# Swap by swap through a minibinder for DprA-like DNA processing chain A

The target was DprA-like DNA processing chain A: MRRVLITGSRVWKDRSLVWHALGIELQRSPNGLTVVHGACPYGGADDIADRWAWGMRQEGHNVVPEPHRADWESYGKAAGPIRNQLMVDLGADVCLAFPLGVSRGTRHCMAAAEKAGIPVINFGDRS

The starting minibinder was: DEADRQIRQALKGLSLHKMNGSTVDLLRFFASQEDPDSPKAKIFRRLAEAVASGEVKTREELVALYERLK

The predicted pose of the binder on its target:
Amino acid sequence: MRRVLITGSRVWKDRSLVWHALGIELQRSPNGLTVVHGACPYGGADDIADRWAWGMRQEGHNVVPEPHRADWESYGKAAGPIRNQLMVDLGADVCLAFPLGVSRGTRHCMAAAEKAGIPVINFGDRS
Amino acid sequence: DEADRQIRQALKGLSLHKMNGSTVDLLRFFASQEDPDSPKAKIFRRLAEAVASGEVKTREELVALYERLK
Repeated sequence: MRRVLITGSRVWKDRSLVWHALGIELQRSPNGLTVVHGACPYGGADDIADRWAWGMRQEGHNVVPEPHRADWESYGKAAGPIRNQLMVDLGADVCLAFPLGVSRGTRHCMAAAEKAGIPVINFGDRS
Repeated sequence: DEADRQIRQALKGLSLHKMNGSTVDLLRFFASQEDPDSPKAKIFRRLAEAVASGEVKTREELVALYERLK
């Protein structure tokens, strides 16, 4: 199965862009698509991707959501970066990034993915 | 005090089987979130160097090094 890593702002609102990017990956994934994301409980790119994955799965597509929740209670401010590095270490075929402004957590995940040789497509820094 | 608590939380989350490139990368990222001249940034960079060089090989050794630095 093809693995797509989603990273992006928790305040990302453009659902159509996230859906479009994921739709392209699904069309290129004859053996199915795993949607890897950070499971942000406040919405944003993770939530949009998760809901898309469940919706496509309910419609009979071979799509599997793979959430990775940060452990803020245990690791405080370090929890996000630790979770991001874990997702990258598990591997992905492509990273779809949705940063807004500074987005330190998103940009950390993008940089970690790049270092691991995972192609990163940045949807947030478009002029 | 607060810096000590935050550093300990970060070190707690590092995996023992990840005393490798990923742990070094995380420590360097933590340093980059601080003023480069701050004690906290210097501590994270020194810890990253220790892991990268093999000076420390376990999380216990990493924590022990931190106790000597602070």

All structures and outcomes here were computed by predicting and comparing complexes, not measured.

## K18R/F29L

Consider K18R/F29L, which was predicted to bind far worse than the starting design, its parent. Binder loop position 18 made no lasting target contact as lysine or arginine. On the binder's second helix, L29 still lay against target P81 and H108, as F29 had. Leucine may cover those rings less well than a flat aromatic side chain, although the two swaps were not separated.

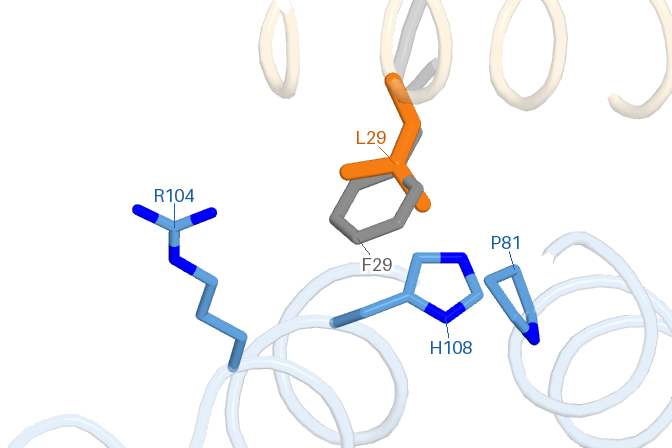
F29L near target P81, R104 and H108, with the old side chain gray, the new one orange and target residues blue. Each close-up shows one of several predicted models, with close polar atoms joined by dashes; the text goes by what most predictions agree on, which may be fewer bonds.

## Q9V/Q33D

For Q9V/Q33D, the predicted verdict was a severely impaired binder. In the parent, Q9 on the first helix rested on target Y75, and Q33 on the second grazed target R104. The candidate could not be placed reliably on the target, leaving no new contacts to explain the loss.

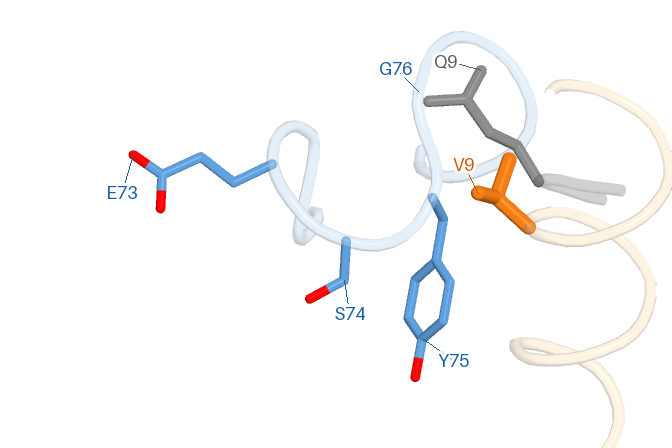
Q9V beside target E73, S74, Y75 and G76.

## A10Y/F29Y

A10Y/F29Y was flagged for a predicted affinity loss. On the binder's first helix, A10 had only brushed target A78 and I82, whereas Y10 leaned on target K77 and A78. Binder Y29 kept its hold on target P81 and H108. The bulk at 10 or the added hydroxyl at 29 may have fitted poorly, but the contacts did not settle which.

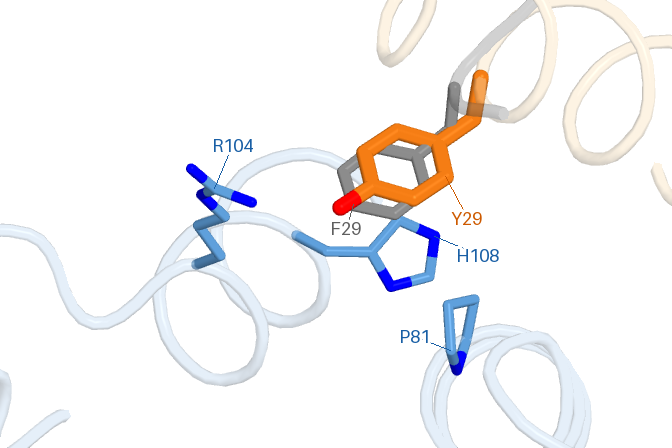
F29Y with target P81, R104 and H108.

## L26F/Q33D

The L26F/Q33D swaps sharply reduced predicted affinity. Binder L26, on the second helix, had nestled among target P81, I82 and Q85, and the candidate had no dependable bound position. A rigid ring may have crowded that spot, although Q33D, beside target R104, could also have been responsible.

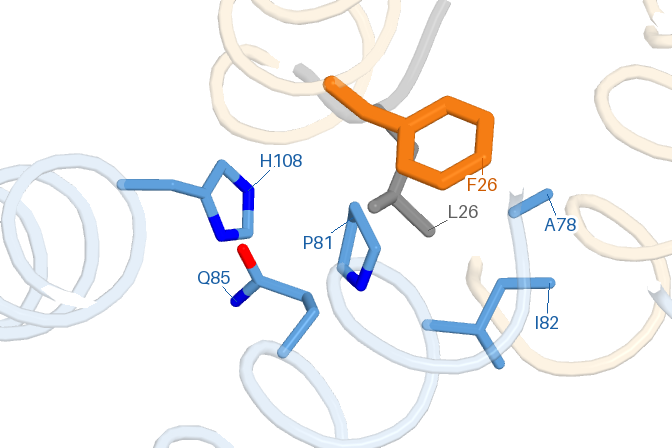
L26F among target A78, P81, I82, Q85 and H108.

## Q9L/F29M

Consider Q9L/F29M, which left modelled binding about the same. Binder L9 stayed on target Y75, while the flexible M29 kept target P81 and H108 and also reached R104. Binder S32 gained a backbone hydrogen bond to target R104, and binder Q33 settled against target K77, hydrogen bonding to its backbone.

Meanwhile, binder S22 lost its hydrogen bond to target D89, and binder L26 lost touch with target I82. These gains and losses may have cancelled, and the parent was retained.

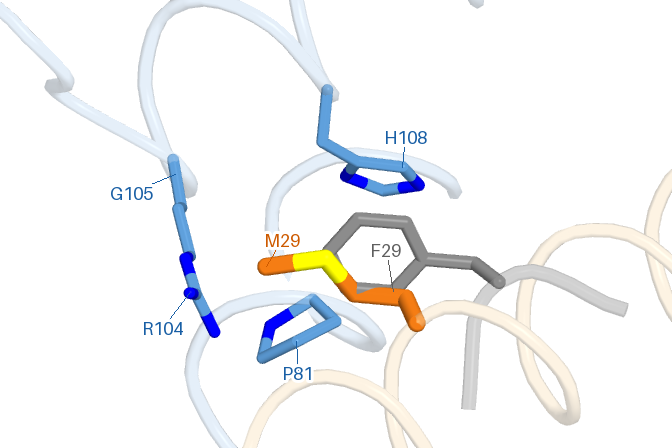
F29M with target P81, R104, G105 and H108.

## L26M

The computed verdict on L26M was a much weaker binder. Where binder L26 had fitted against target P81, I82 and Q85, methionine left the complex without a reliable arrangement. Both side chains are hydrophobic, so this single swap suggested that leucine's branched shape mattered too.

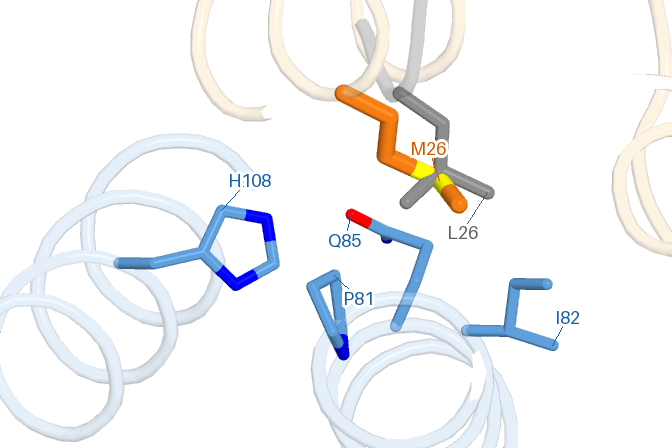
L26M with target P81, I82, Q85 and H108.

## Q9L/Q33D

Q9L/Q33D drew a flag for a large predicted affinity loss. Binder L9 remained on target Y75, and binder D33 turned a glancing contact with target R104 into a salt bridge, so the contacts did not explain the decline. Because Q9L had been tolerated alongside F29M, suspicion fell on the aspartate, a residue that generally suits the body of a helix poorly.

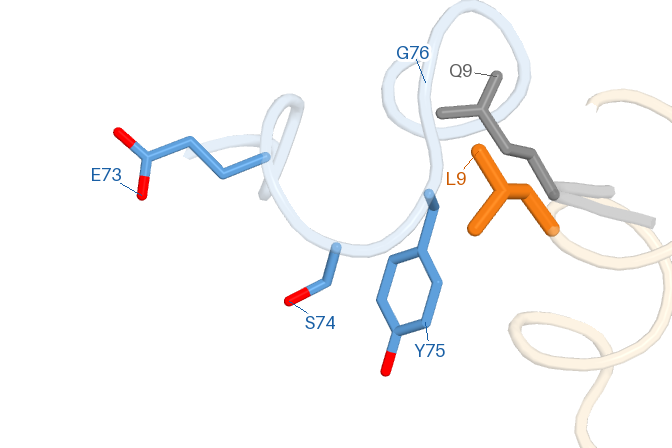
Q9L beside target E73, S74, Y75 and G76.

## H17F

The H17F swap enhanced predicted affinity for the target. In the binder's loop, H17 had made no steady contact, but F17 lay against target I82, Q85 and L86. Binder L16 also reached target L86, and binder Q6 met target K77. The nonpolar ring probably helped by covering hydrophobic surface that the more polar histidine had left exposed. This candidate became the parent.

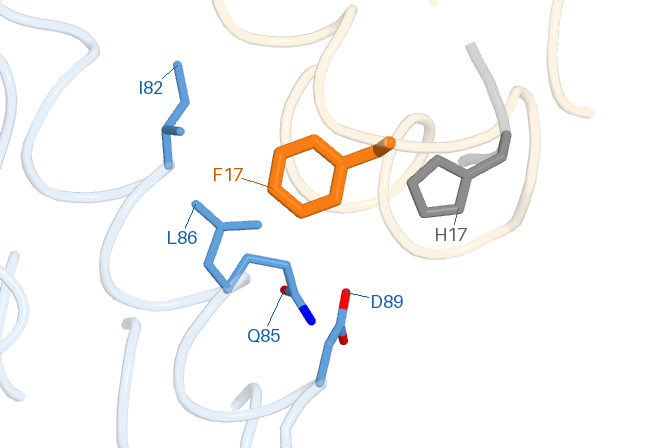
H17F with target I82, Q85, L86 and D89, the old binder laid onto the new pose.

## Q9V/Q33D with F17 in place

Consider Q9V/Q33D again, which greatly worsened modelled binding relative to the new parent. Binder V9 kept target Y75, while binder D33 formed a salt bridge, and S32 a backbone hydrogen bond, with target R104. Binder Q6 lost target K77. Those contacts hardly accounted for so large a drop, and once more an added salt bridge came with a poorer prediction.

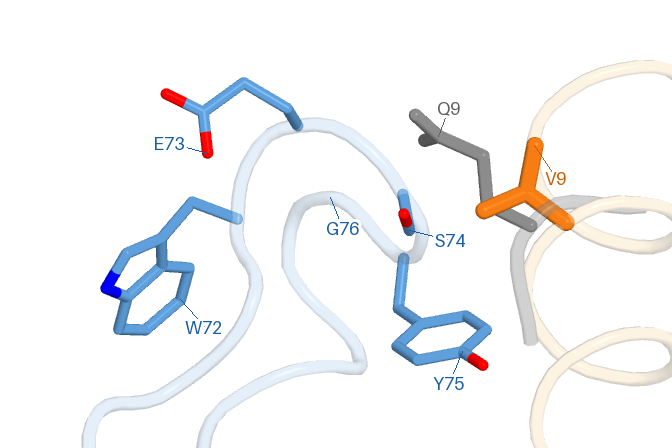
Q9V beside target W72, E73, S74, Y75 and G76.

## F17Y

For F17Y, the predicted verdict was a roughly equivalent binder. Binder Y17 still rested on target Q85 and L86 and now hydrogen bonded to the backbone of target I82 and L86. However, it no longer packed against I82, and binder L16 lost target L86. The new bonds may only have offset the lost packing, and the parent kept F17.

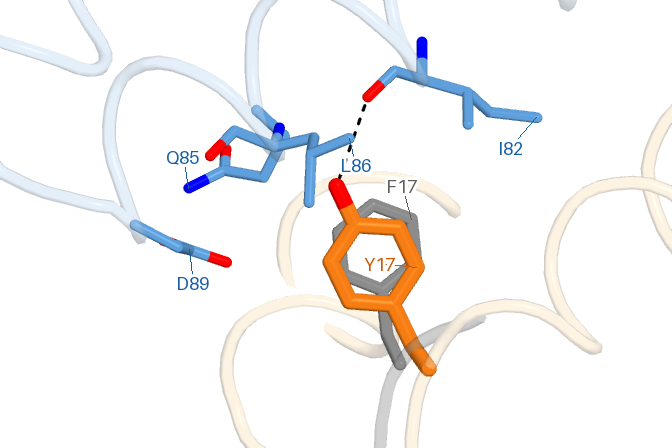
F17Y with target I82, Q85, L86 and D89.

## Q6R

Q6R was flagged as making little difference to predicted affinity. On the binder's first helix, R6 lay against target K77 as glutamine had, now bringing two positive charges together. At the same time, binder K40 ceased to sit near that lysine, so one repulsion may have replaced another. The swap was not kept.

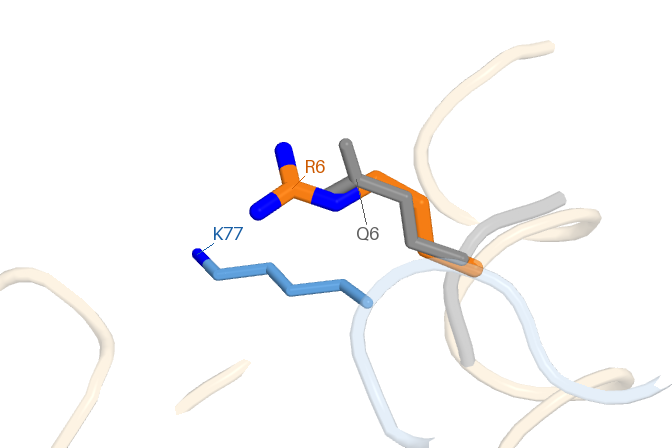
Q6R next to target K77.

## G13L

The G13L swap greatly reduced computed affinity. Binder G13, on the first helix, had just skimmed target Y75 and I82, and with leucine there no trustworthy complex emerged. Glycine has no side chain, so it plausibly allowed a close approach that leucine blocked. A light contact need not mean there is room to fill.

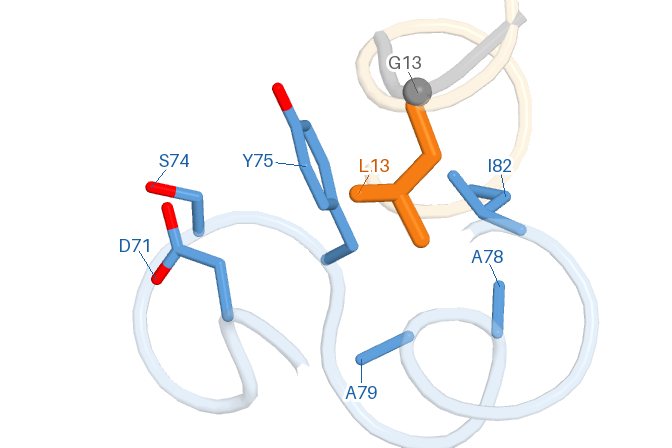
G13L laid onto the parent's pose, with target D71, S74, Y75, A78, A79 and I82.

## Q9R/F17I

Consider Q9R/F17I, which left predicted binding essentially alone. Binder R9 stayed on target Y75, while I17 kept only target L86 of phenylalanine's three partners. Binder L16 and F29 picked up target I82 and R104, respectively, as binder Q6 and D25 stopped packing against target K77 and K115. Contact seemed to have been redistributed, and the parent stood.

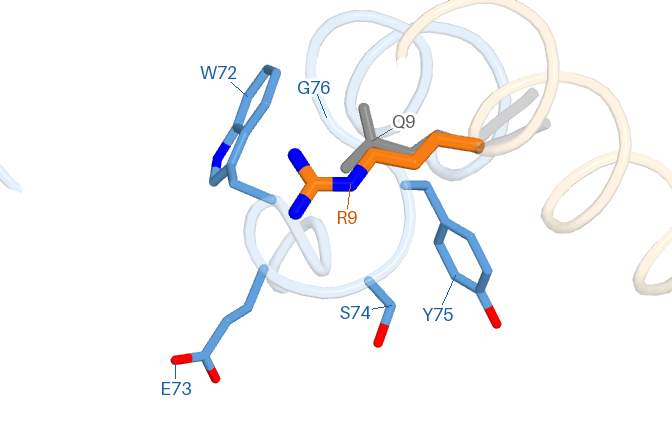
Q9R beside target W72, E73, S74, Y75 and G76.

## F17I/Q33M

The modelled verdict on F17I/Q33M was an improved binder. Binder I17 held target Q85 and L86 but gave up I82, and M33 lay along target K77, whereas Q33 had grazed target R104. That arginine gained packing from binder F29 and a backbone hydrogen bond from binder S32. Binder Q6 and D25 again lost their packing on target K77 and K115.

Methionine suits the hydrocarbon stretch of a lysine, and F17I had brought no gain alongside Q9R, but neither swap was tested alone. Both passed into the new parent.

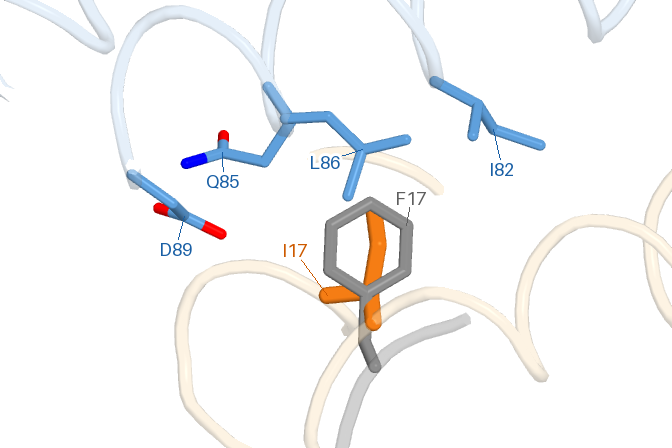
F17I with target I82, Q85, L86 and D89.

## S32D/M33Q

S32D/M33Q was flagged as roughly neutral for predicted affinity. On the binder's second helix, D32 preserved the backbone hydrogen bond to target R104, while Q33 left target K77 and only brushed R104. Binder E34 lost its salt bridge with target K77, and binder L26 lost target I82. The contacts did not show why these losses cost so little, a reason for caution in crediting M33 alone. The parent was unchanged.

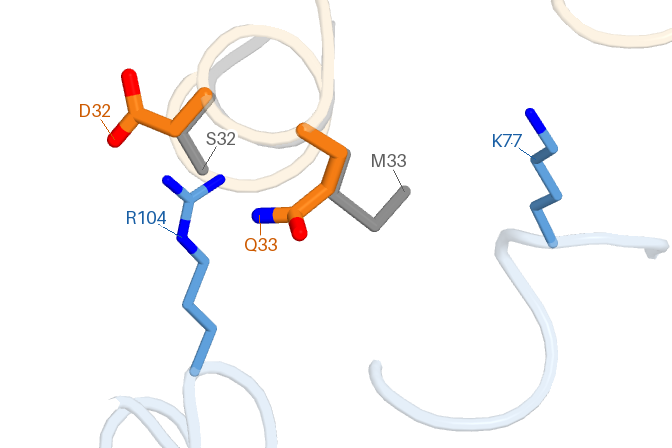
S32D/M33Q with target K77 and R104.

## L26E/E34D

The L26E/E34D swaps severely reduced predicted affinity, and the binder's placement became uncertain. Binder L26 had sat against target P81, I82 and Q85, and burying a charge on that largely nonpolar patch was probably costly. Shortening binder loop residue E34 may also have strained its salt bridge with target K77.

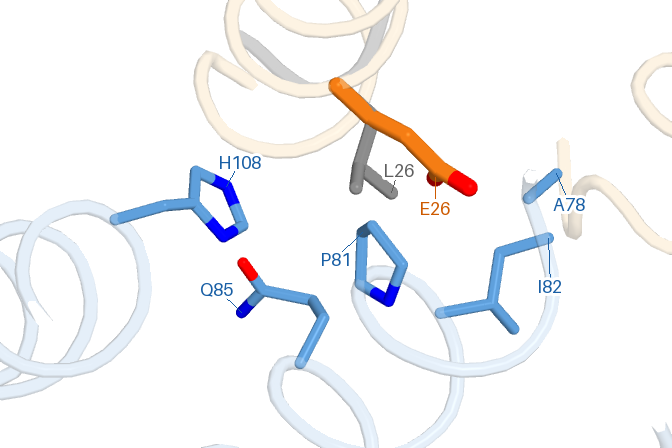
L26E laid onto the parent's pose, with target A78, P81, I82, Q85 and H108.

## L16E

Consider L16E, which worsened modelled binding. On the binder's first helix, L16 had touched target Y75 and L86. Glutamate kept both, added target I82 and hydrogen bonded to Y75, while binder L26 lost I82. The extra contacts probably could not repay the cost of stripping water from a carboxylate among hydrophobic neighbors.

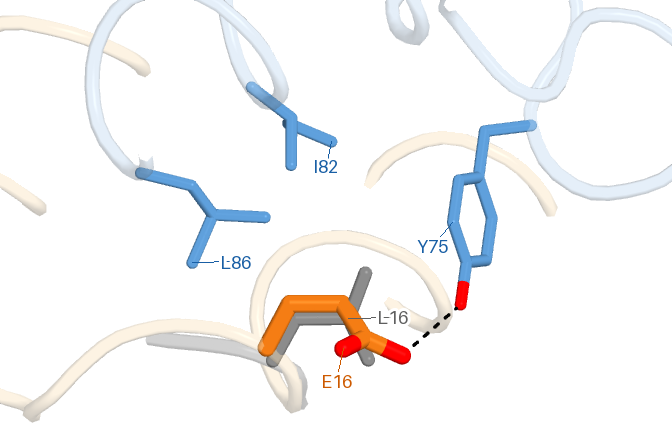
L16E with target Y75, I82 and L86.

## T23V/S32D

For T23V/S32D, the predicted verdict was an improved binder. Position 23, on the binder's second helix, had no stable target contact before or after. Binder D32 only grazed target R104, where serine had made a backbone hydrogen bond, and binder L26 lost target I82. The contacts did not explain the gain, which may have arisen within the binder's own fold. Both swaps were carried forward.

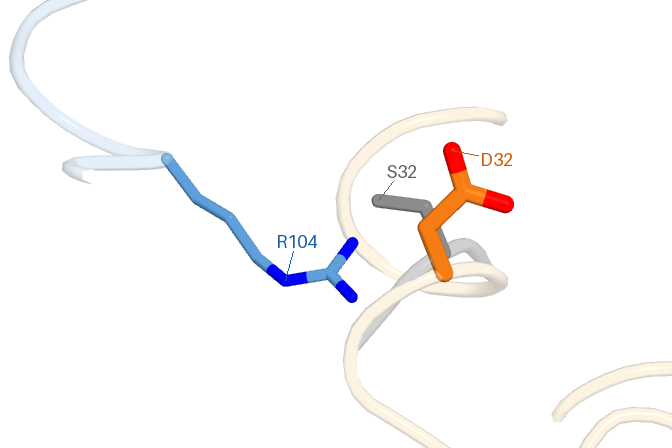
S32D next to target R104.

## H17I/T23V/S32D/Q33M

That last candidate was the best overall, carrying H17I (by way of H17F), T23V, S32D and Q33M. It was predicted to bind far better than the starting design, with a confidently modelled interface.

Its sequence was: DEADRQIRQALKGLSLIKMNGSVVDLLRFFADMEDPDSPKAKIFRRLAEAVASGEVKTREELVALYERLK

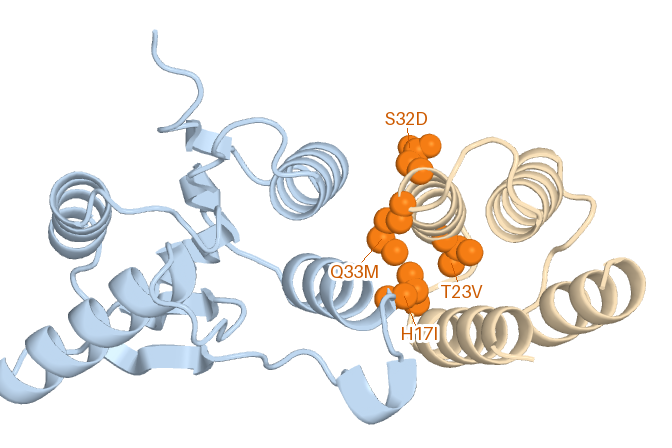
The whole final complex, with the target pale blue, the binder pale orange and the H17I/T23V/S32D/Q33M side chains as orange spheres.

## What the target wants from a binder

The predictions favored a hydrophobic core of binder L26, F29 and F30 around target P81, reaching to target A78, I82, Q85 and H108. Position 26 appeared to need leucine, since even methionine fared far worse. Position 29 kept phenylalanine, with methionine tolerated in one pairing. Beside this core, the predictions favored leucine at binder 16 and a sizeable, mostly nonpolar side chain at 17 (phenylalanine, tyrosine or isoleucine) over target L86.

At the rim, the best design set binder Q9 and K12 against target Y75, and binder M33 along target K77. The acidic binder residues D25 and E34 paired with target K115 and K77, respectively. Binder V23 and D32 were favored together, for no clear structural reason.

The predictions argued against bulk at binder 13, negative charge at 16 and probably 26, and aspartate at 33. That aspartate was never tested alone, but every candidate carrying it was predicted to bind far worse, even when it formed a salt bridge with target R104.